# Reading a nanobody interface with the toxin RelE

The starting design is a 122-residue nanobody that sets all three CDR loops against the addiction module toxin RelE from Gammaproteobacteria. Structures and outcomes alike are computed: a prediction, not an assay, decides each verdict.

Target sequence: MSHAIEFIETPTFTRQIQAIATDDELKELQRTLIAQPDKGDLIQGTGGLRKIRMALGNQGKSGGARVIYFLATAERIYLILAYPKSVKDSLTPAEKAALKTLTHQLKGEVSK

Starting nanobody: QVQLVESGGGLVQAGASLRLSCAASGSLDSILIITIGWYRQAPGKQRELVAAIAGLNGSTNYADSVKGRFTISRDRAKNMVYLQMNSLKPEDTAVYYCNFTYLRRVSLKESWGQGTQVTVSS

The predicted pose of the binder on its target:
């Protein structure tokens, strides 16, 4: 069964999502993650970040956005980055290592 | 791009204190900061990390040679980063550089300041 999930946005995610998506589109992403928090694919080399596609308005799958998130606990998801798929196709090893560093910071927040 | 300008260096006697400042400007509203750091480089030596502060949770890390003497801090509202340097030793003589390591959109970027000279006389 689904339960309450706290969504914590980085300030960067907040600015990115406001530029590319409606409130209803963000709510639909949140509903998806409440129903299945681990739906997004794990990104290897990032210490546990996941990516999930988000439909945007009249855009098809290829025209949507990518959301990077961290499933911290059964009740807590950090929304890290949101960007149109046209902006970036894949992450470099250096970018994955930087995101792993960020994940370590997030894991420190969770244990508090 | 992120522009960084260091200030606060100078010539001081051993045992003195200095406070270095790093002013960040430019396109700051769309970046995800991973780490902010102070580095130093003495003549003929490699640049070394002195102190770092994590972009999200603000946790700090220090080189063993400066623990207990140096403090890194950040004023997010003013886009300023500081290095308080107490009990300075001649061995602390170096050019000090500020570094931001960050993601713009999803691309990894680094910005470096020009450096500020710190000279500690015995």
């Amino acid at each position: 069964m689904s339960h309450a999930i706290e969504f914590i946005e980085t300030p960067t995610f907040t600015r990115q999502i406001q530029a590319i998506a409606t409130d209803d589109e963000l709510k639909e992403l949140q509903r998806t993650l409440i129903a299945q928090p681990d739906k997004g694919d794990l990104i290897q080399g990032t210490g546990g970040l996941r990516k999930i596609r988000m439909a945007l308005g009249n855009q098809g799958k290829s025209g949507g956005a990518r959301v990077i998130y961290f499933l911290a606990t059964a009740e807590r998801i950090y929304l890290i980055l949101a960007y149109p798929k046209s902006v970036k196709d894949s992450l470099t090893p250096a970018e994955k290592a930087a995101l792993k560093t960020l994940t370590h910071q997030l894991k420190g927040e969770v244990s508090k | 791009q992120v522009q960084l300008v260091e200030s606060g260096g100078g010539l001081v006697q051993a045992g003195a204190s200095l406070r270095l400042s790093c002013a960040a400007s430019g396109s700051l509203d769309s970046i995800l900061i991973i780490t902010i750091g102070w580095y130093r480089q003495a003549p003929g030596k490699q640049r070394e990390l002195v102190a770092a502060i994590a972009g999200l949770n603000g946790s700090t890390n220090y080189a063993d040679s400066v623990k207990g003497r140096f403090t890194i801090s950040r004023d997010r509202a003013k886009n300023m980063v500081y290095l308080q340097m107490n009990s300075l030793k001649p061995e602390d003589t170096a050019v000090y550089y500020c570094n931001f390591t960050y993601l713009r959109r999803v691309s990894l970027k680094e910005s470096w300041g020009q450096g500020t000279q710190v000279t500690v006389s015995s």

Numbering runs sequentially along each chain, without an antibody scheme, and residues are the binder's unless assigned to the target. In CDR1, L32 lies against target T12, L81 and L102, and I34 against target A98, T101 and L102. CDR2 gathers around target Q105, while CDR3 reaches target Y83, V87, K88 and the helix carrying A94 and L99. Each step mutates the parent sequence, meaning the best design so far, and is judged against it.

## Step 1: I31V/S107T

The predicted binding outlook for I31V/S107T is likely neutral. Position 31 hydrogen-bonds to target T12 through its backbone, which valine can still do. T107 loses serine's bond to target K88 and only grazes it and E95, at no evident net cost. The parent sequence stays.

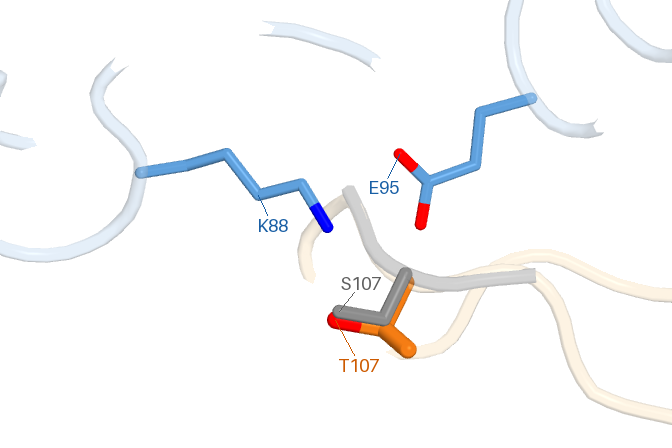
S107T beside target K88 and E95, with the old side chain gray, the new one orange and target residues blue. The close-ups each come from a single predicted structure, whose polar contacts are dashed; a bond that most other predictions lack is treated as absent in the text.

## Step 2: T101F/R105G

The takeaway for T101F/R105G is that predicted binding deteriorates. Binder position 101 has no steady contact either way. Glycine gives up arginine's packing against target V87, and CDR3's hydrogen bonds to target K88 and E95 disappear, perhaps because the loop becomes more flexible. Neither mutation is kept.

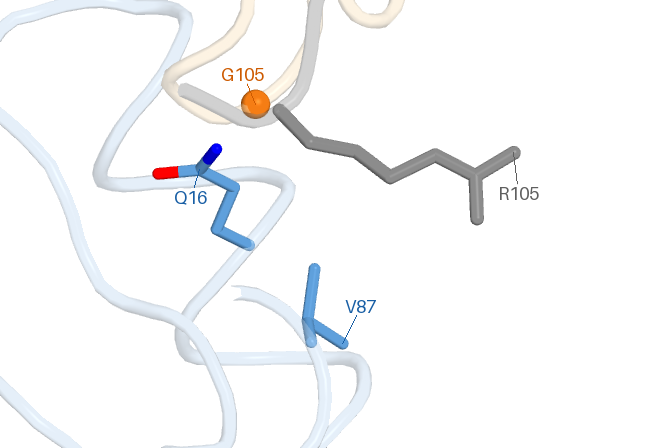
R105G with target Q16 and V87.

## Step 3: D29I/S107D/L108W

With D29I/S107D/L108W, modelled target engagement is greatly reduced, and the parent sequence stands. The original residues hydrogen-bond to target R15, K88 and E95, respectively, but the variant cannot be placed reliably. Tryptophan may be too bulky where L108 meets target A94 and A98, though any of the three mutations could contribute.

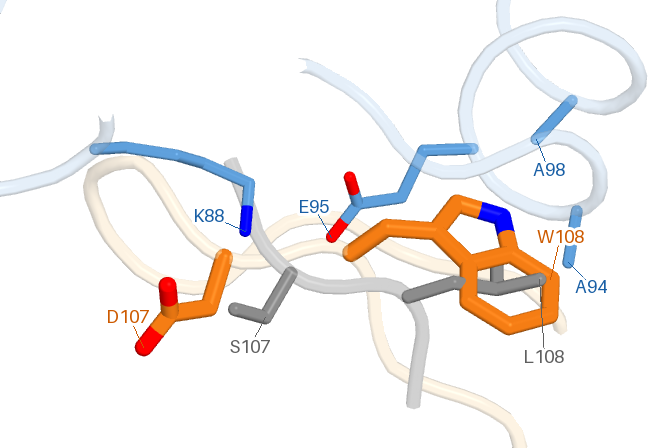
L108W and S107D with target K88, A94, E95 and A98.

## Step 4: L32I/L103D

Should L32I/L103D be made, recognition of RelE is expected to deteriorate sharply. No dependable pose emerges. Aspartate would put a charge where L103 meets the nonpolar target L99, and isoleucine's branching would reshape the fit against target T12, L81 and L102. Both are dropped.

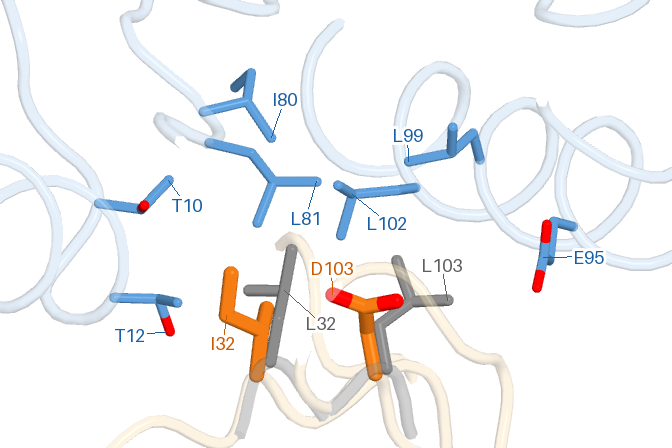
L32I and L103D laid onto the earlier pose, near target T12, L81, L99 and L102.

## Step 5: D29G/S30I/N57Q

The prediction flags D29G/S30I/N57Q as probably far looser than the parent sequence, which stays. N57 normally bonds to the backbone of target Q105 and rests against E109, while D29 and, more lightly, S30 touch target R15. Glutamine may overshoot, or glycine may loosen CDR1, but the variant's placement is too uncertain to tell.

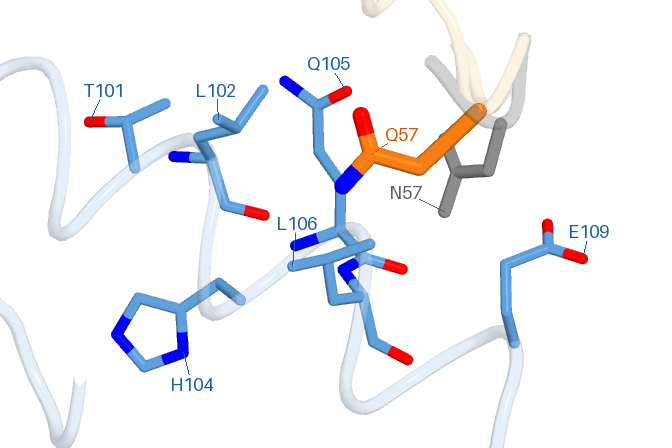
N57Q laid onto the earlier pose, near target Q105, L106 and E109.

## Step 6: D29S/T35G

For D29S/T35G, the computed binding outlook is strongly negative. The backbone bond from position 29 to target R15 fades to a glancing contact, and glycine loses T35's light touch on target T101. So large a penalty for such modest losses suggests a role in holding CDR1 in shape. The pair is discarded.

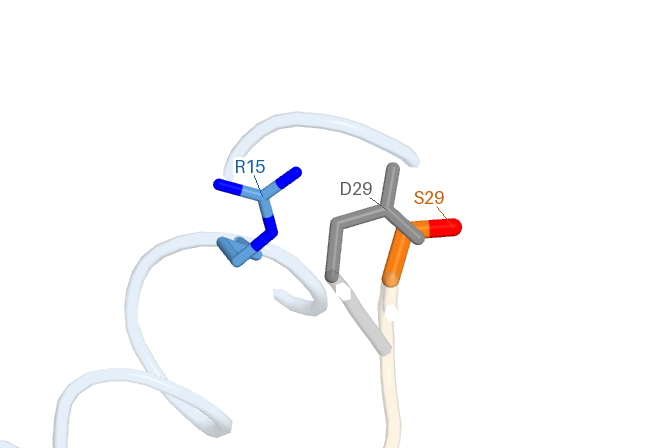
D29S beside target R15.

## Step 7: L32R/T35I/L103H

For L32R/T35I/L103H, the takeaway is a steep fall in predicted binding. T35 is peripheral, but the two leucines cover target L81, L99 and L102, and the variant finds no convincing pose. Burying charged or polar groups against that greasy surface is plausibly costly. The parent sequence carries on.

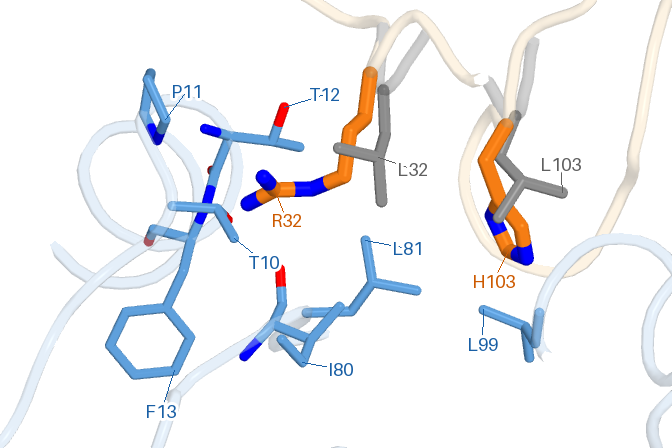
L32R and L103H laid onto the earlier pose, near target T12, L81 and L99.

## Step 8: L32V/I33M

L32V/I33M leaves computed target engagement far below that of the parent sequence and is not kept. M33, like isoleucine, only brushes target L102. V32 still meets target T12 and L102, adding a backbone bond to T12, but no longer reaches L81. Hydrogen bonds elsewhere to target R15, K88 and E95 also go, suggesting that both CDR1 and CDR3 sit differently.

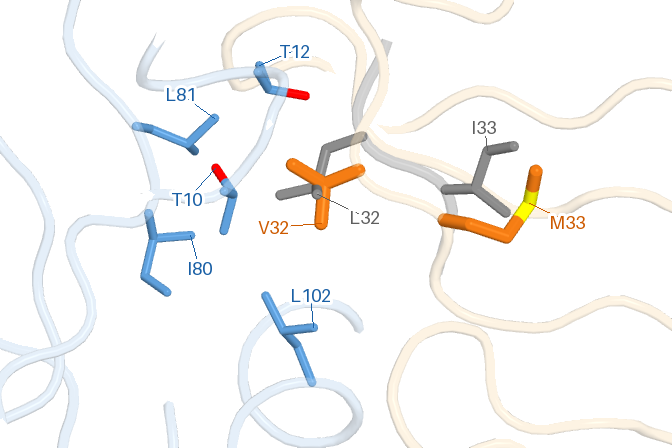
L32V and I33M with target T12, L81 and L102.

## Step 9: N57S/L103M/R105K

Should N57S/L103M/R105K be made, recognition is predicted to continue about unaltered. S57 still engages target Q105 and E109, M103 shifts from target L99 to E95, and K105 leaves target V87. Elsewhere, L32 gains packing on target T10 and a backbone bond to T12, perhaps offsetting L56's lost packing on target Q105 and S107's lost bond to target K88. The parent sequence remains.

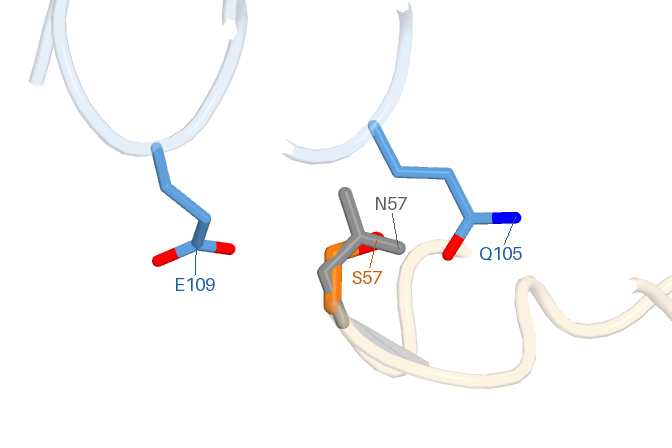
N57S with target Q105 and E109.

## Step 10: G55N/S107N

G55N/S107N is flagged in the modelling as probably looser, so neither mutation advances. Both positions keep their hydrogen bonds, to target Q105 and K88 respectively, while I34 slips off target A98. The local contacts do not explain the decline.

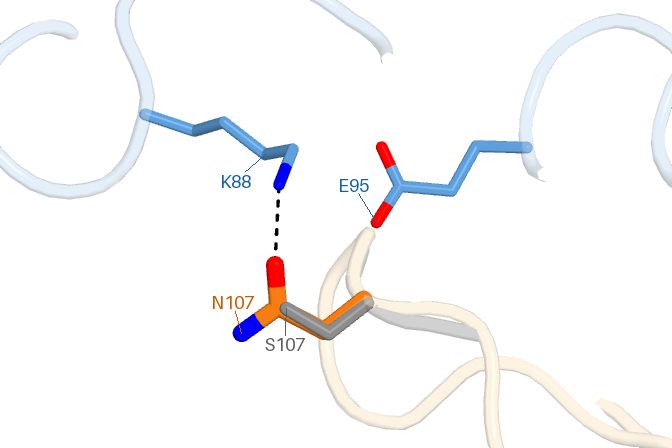
S107N with target K88 and E95.

## Step 11: N57I/S107D/L108V

The predicted binding outlook for N57I/S107D/L108V is heavily negative, and the set is dropped. Without a trustworthy pose, we can only reason from chemistry. Isoleucine cannot make N57's side-chain bond to target Q105, and valine has less reach toward target A94 and A98. Aspartate might suit target K88 but could be repelled by nearby E95.

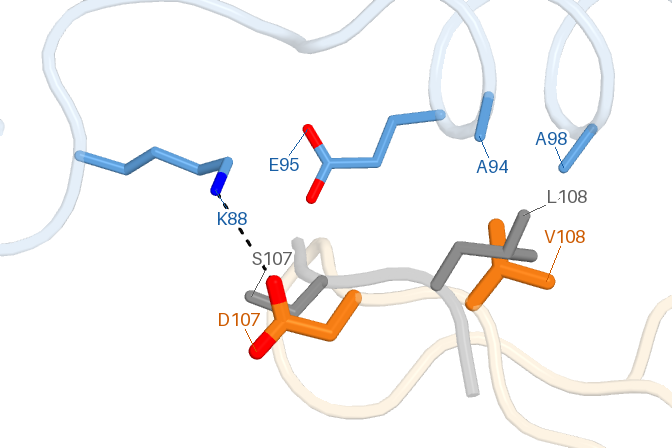
L108V and S107D with target K88, A94, E95 and A98.

## Step 12: S30D/I34N

The takeaway for S30D/I34N is that modelled binding deteriorates severely. Position 30 stays marginal. N34 gains hydrogen bonds to target T101 and the A98 backbone, but loses isoleucine's packing on target T101 and L102 and its backbone bond to Q105. Polar bonds seem a poor exchange for hydrophobic cover here, although S30D may share the blame. The parent sequence holds.

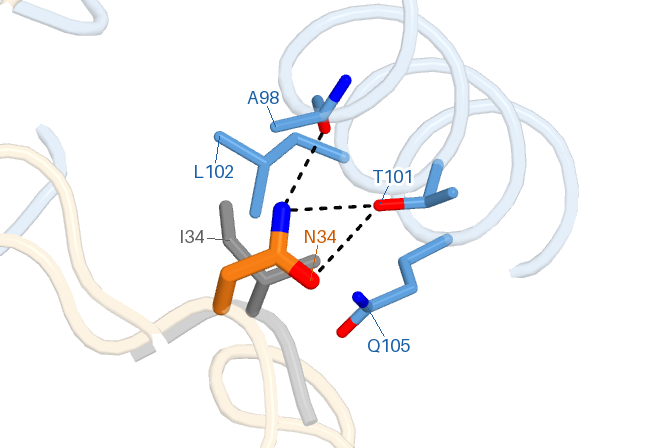
I34N with target A98, T101, L102 and Q105.

## Step 13: R105L/S107T

With R105L/S107T, predicted target engagement is improved, and this becomes the parent sequence. The partners are unchanged: L105 rests on target V87, and T107 bonds to target K88. Leucine may cover that valine without bringing a positive charge near the lysine. The neutral result with S107T in step 1 fits this reading, but neither mutation is tested alone.

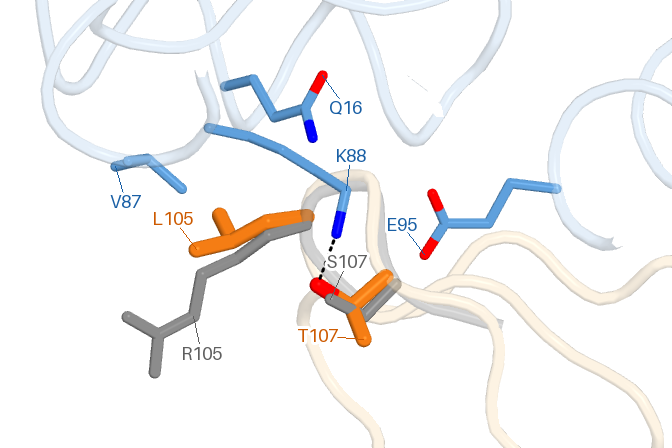
R105L and S107T with target Q16, V87, K88 and E95.

## Step 14: L28I/S59K/L103F

Should L28I/S59K/L103F be added, recognition is expected to improve, and all three join the parent sequence. Positions 28 and 59 make no lasting contact before or after. Where L103 meets target L99, F103 spreads across target E95, A98 and L99. The broader ring is a plausible explanation, though indirect help from the other two cannot be excluded.

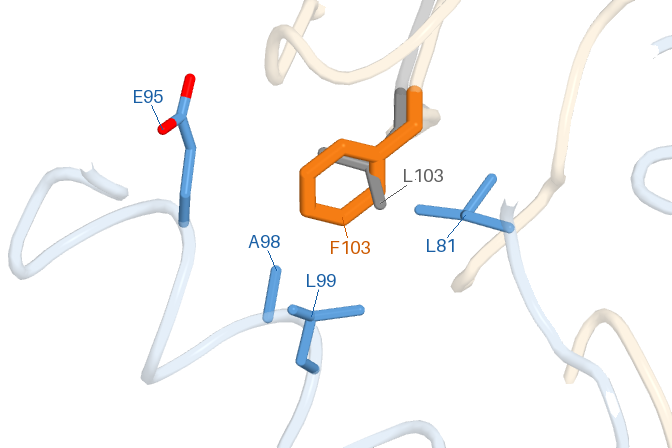
L103F with target L81, E95, A98 and L99.

## Step 15: I33R/L105F

The prediction flags I33R/L105F as probably looser than the parent sequence, which is retained. By now L105 makes a backbone bond to target Q16 and lies against Y83 and V87. Phenylalanine keeps all this and adds packing on target Q16, while position 33 still skims target L102. However, D29 loses its bond to target R15, hinting at a disturbed CDR1.

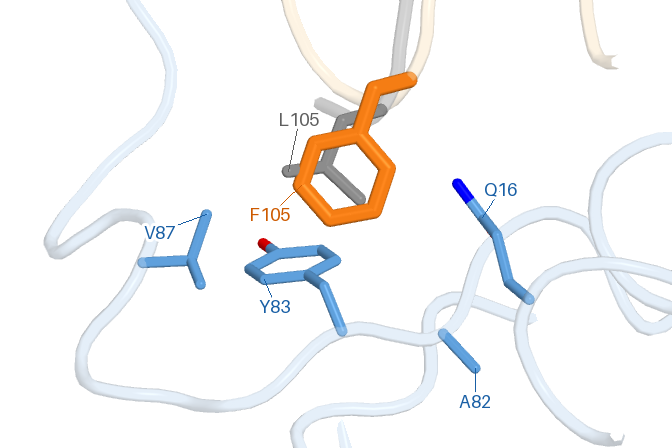
L105F with target Q16, A82, Y83 and V87.

## Step 16: L32I/F103W/L108M

For L32I/F103W/L108M, the computed binding outlook is strongly negative, and none is kept. In the parent sequence, L32 fits against target T10, T12 and L81, while F103 and L108 share the helix around target E95 and A98. The variant has no reliable pose despite staying hydrophobic, so shape probably matters too.

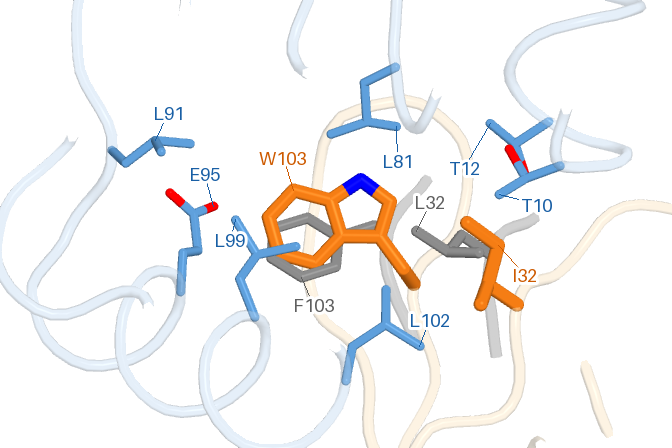
F103W and L32I with target T12, L81, E95 and L99.

## The resulting design

The best design comes from step 14 and carries L28I/S59K/L103F/R105L/S107T. Its predicted binding is far better than the starting design's, and its interface is modelled with confidence.

Final sequence: QVQLVESGGGLVQAGASLRLSCAASGSIDSILIITIGWYRQAPGKQRELVAAIAGLNGKTNYADSVKGRFTISRDRAKNMVYLQMNSLKPEDTAVYYCNFTYFRLVTLKESWGQGTQVTVSS

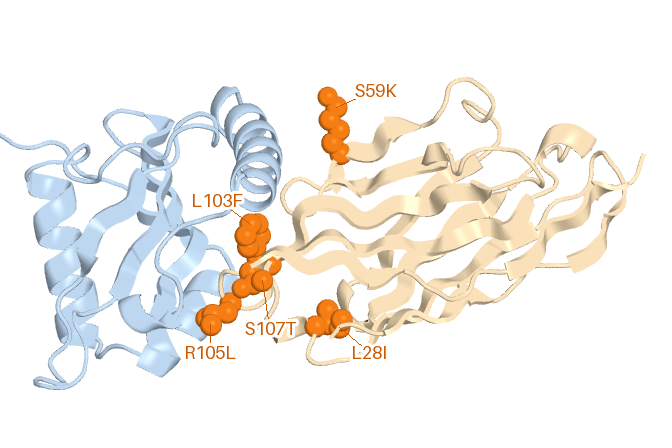
The final complex, with RelE pale blue, the nanobody pale orange and side chains that differ from the start as orange spheres.

## What RelE wants from a binder

The predictions favor closely fitted hydrophobic side chains: L32 against target T12 and L81, with I34, L56, F103 and L108 along the target helix from A94 to L106, and L105 against target Y83 and V87. Around these, they favor a small hydroxyl side chain at 107 for target K88, a short polar one at 57, and loop shapes that preserve backbone bonds to target T12, R15, E95 and Q105.

Because the mutations come in groups, individual warnings are inferences. The predictions disfavor designs that replace L32 or L108, even conservatively, put polar groups at 34 or 103, or place aspartate at 107. They also disfavor every tested design that alters D29, I33 or T35, which may support CDR1 despite their limited contact with RelE.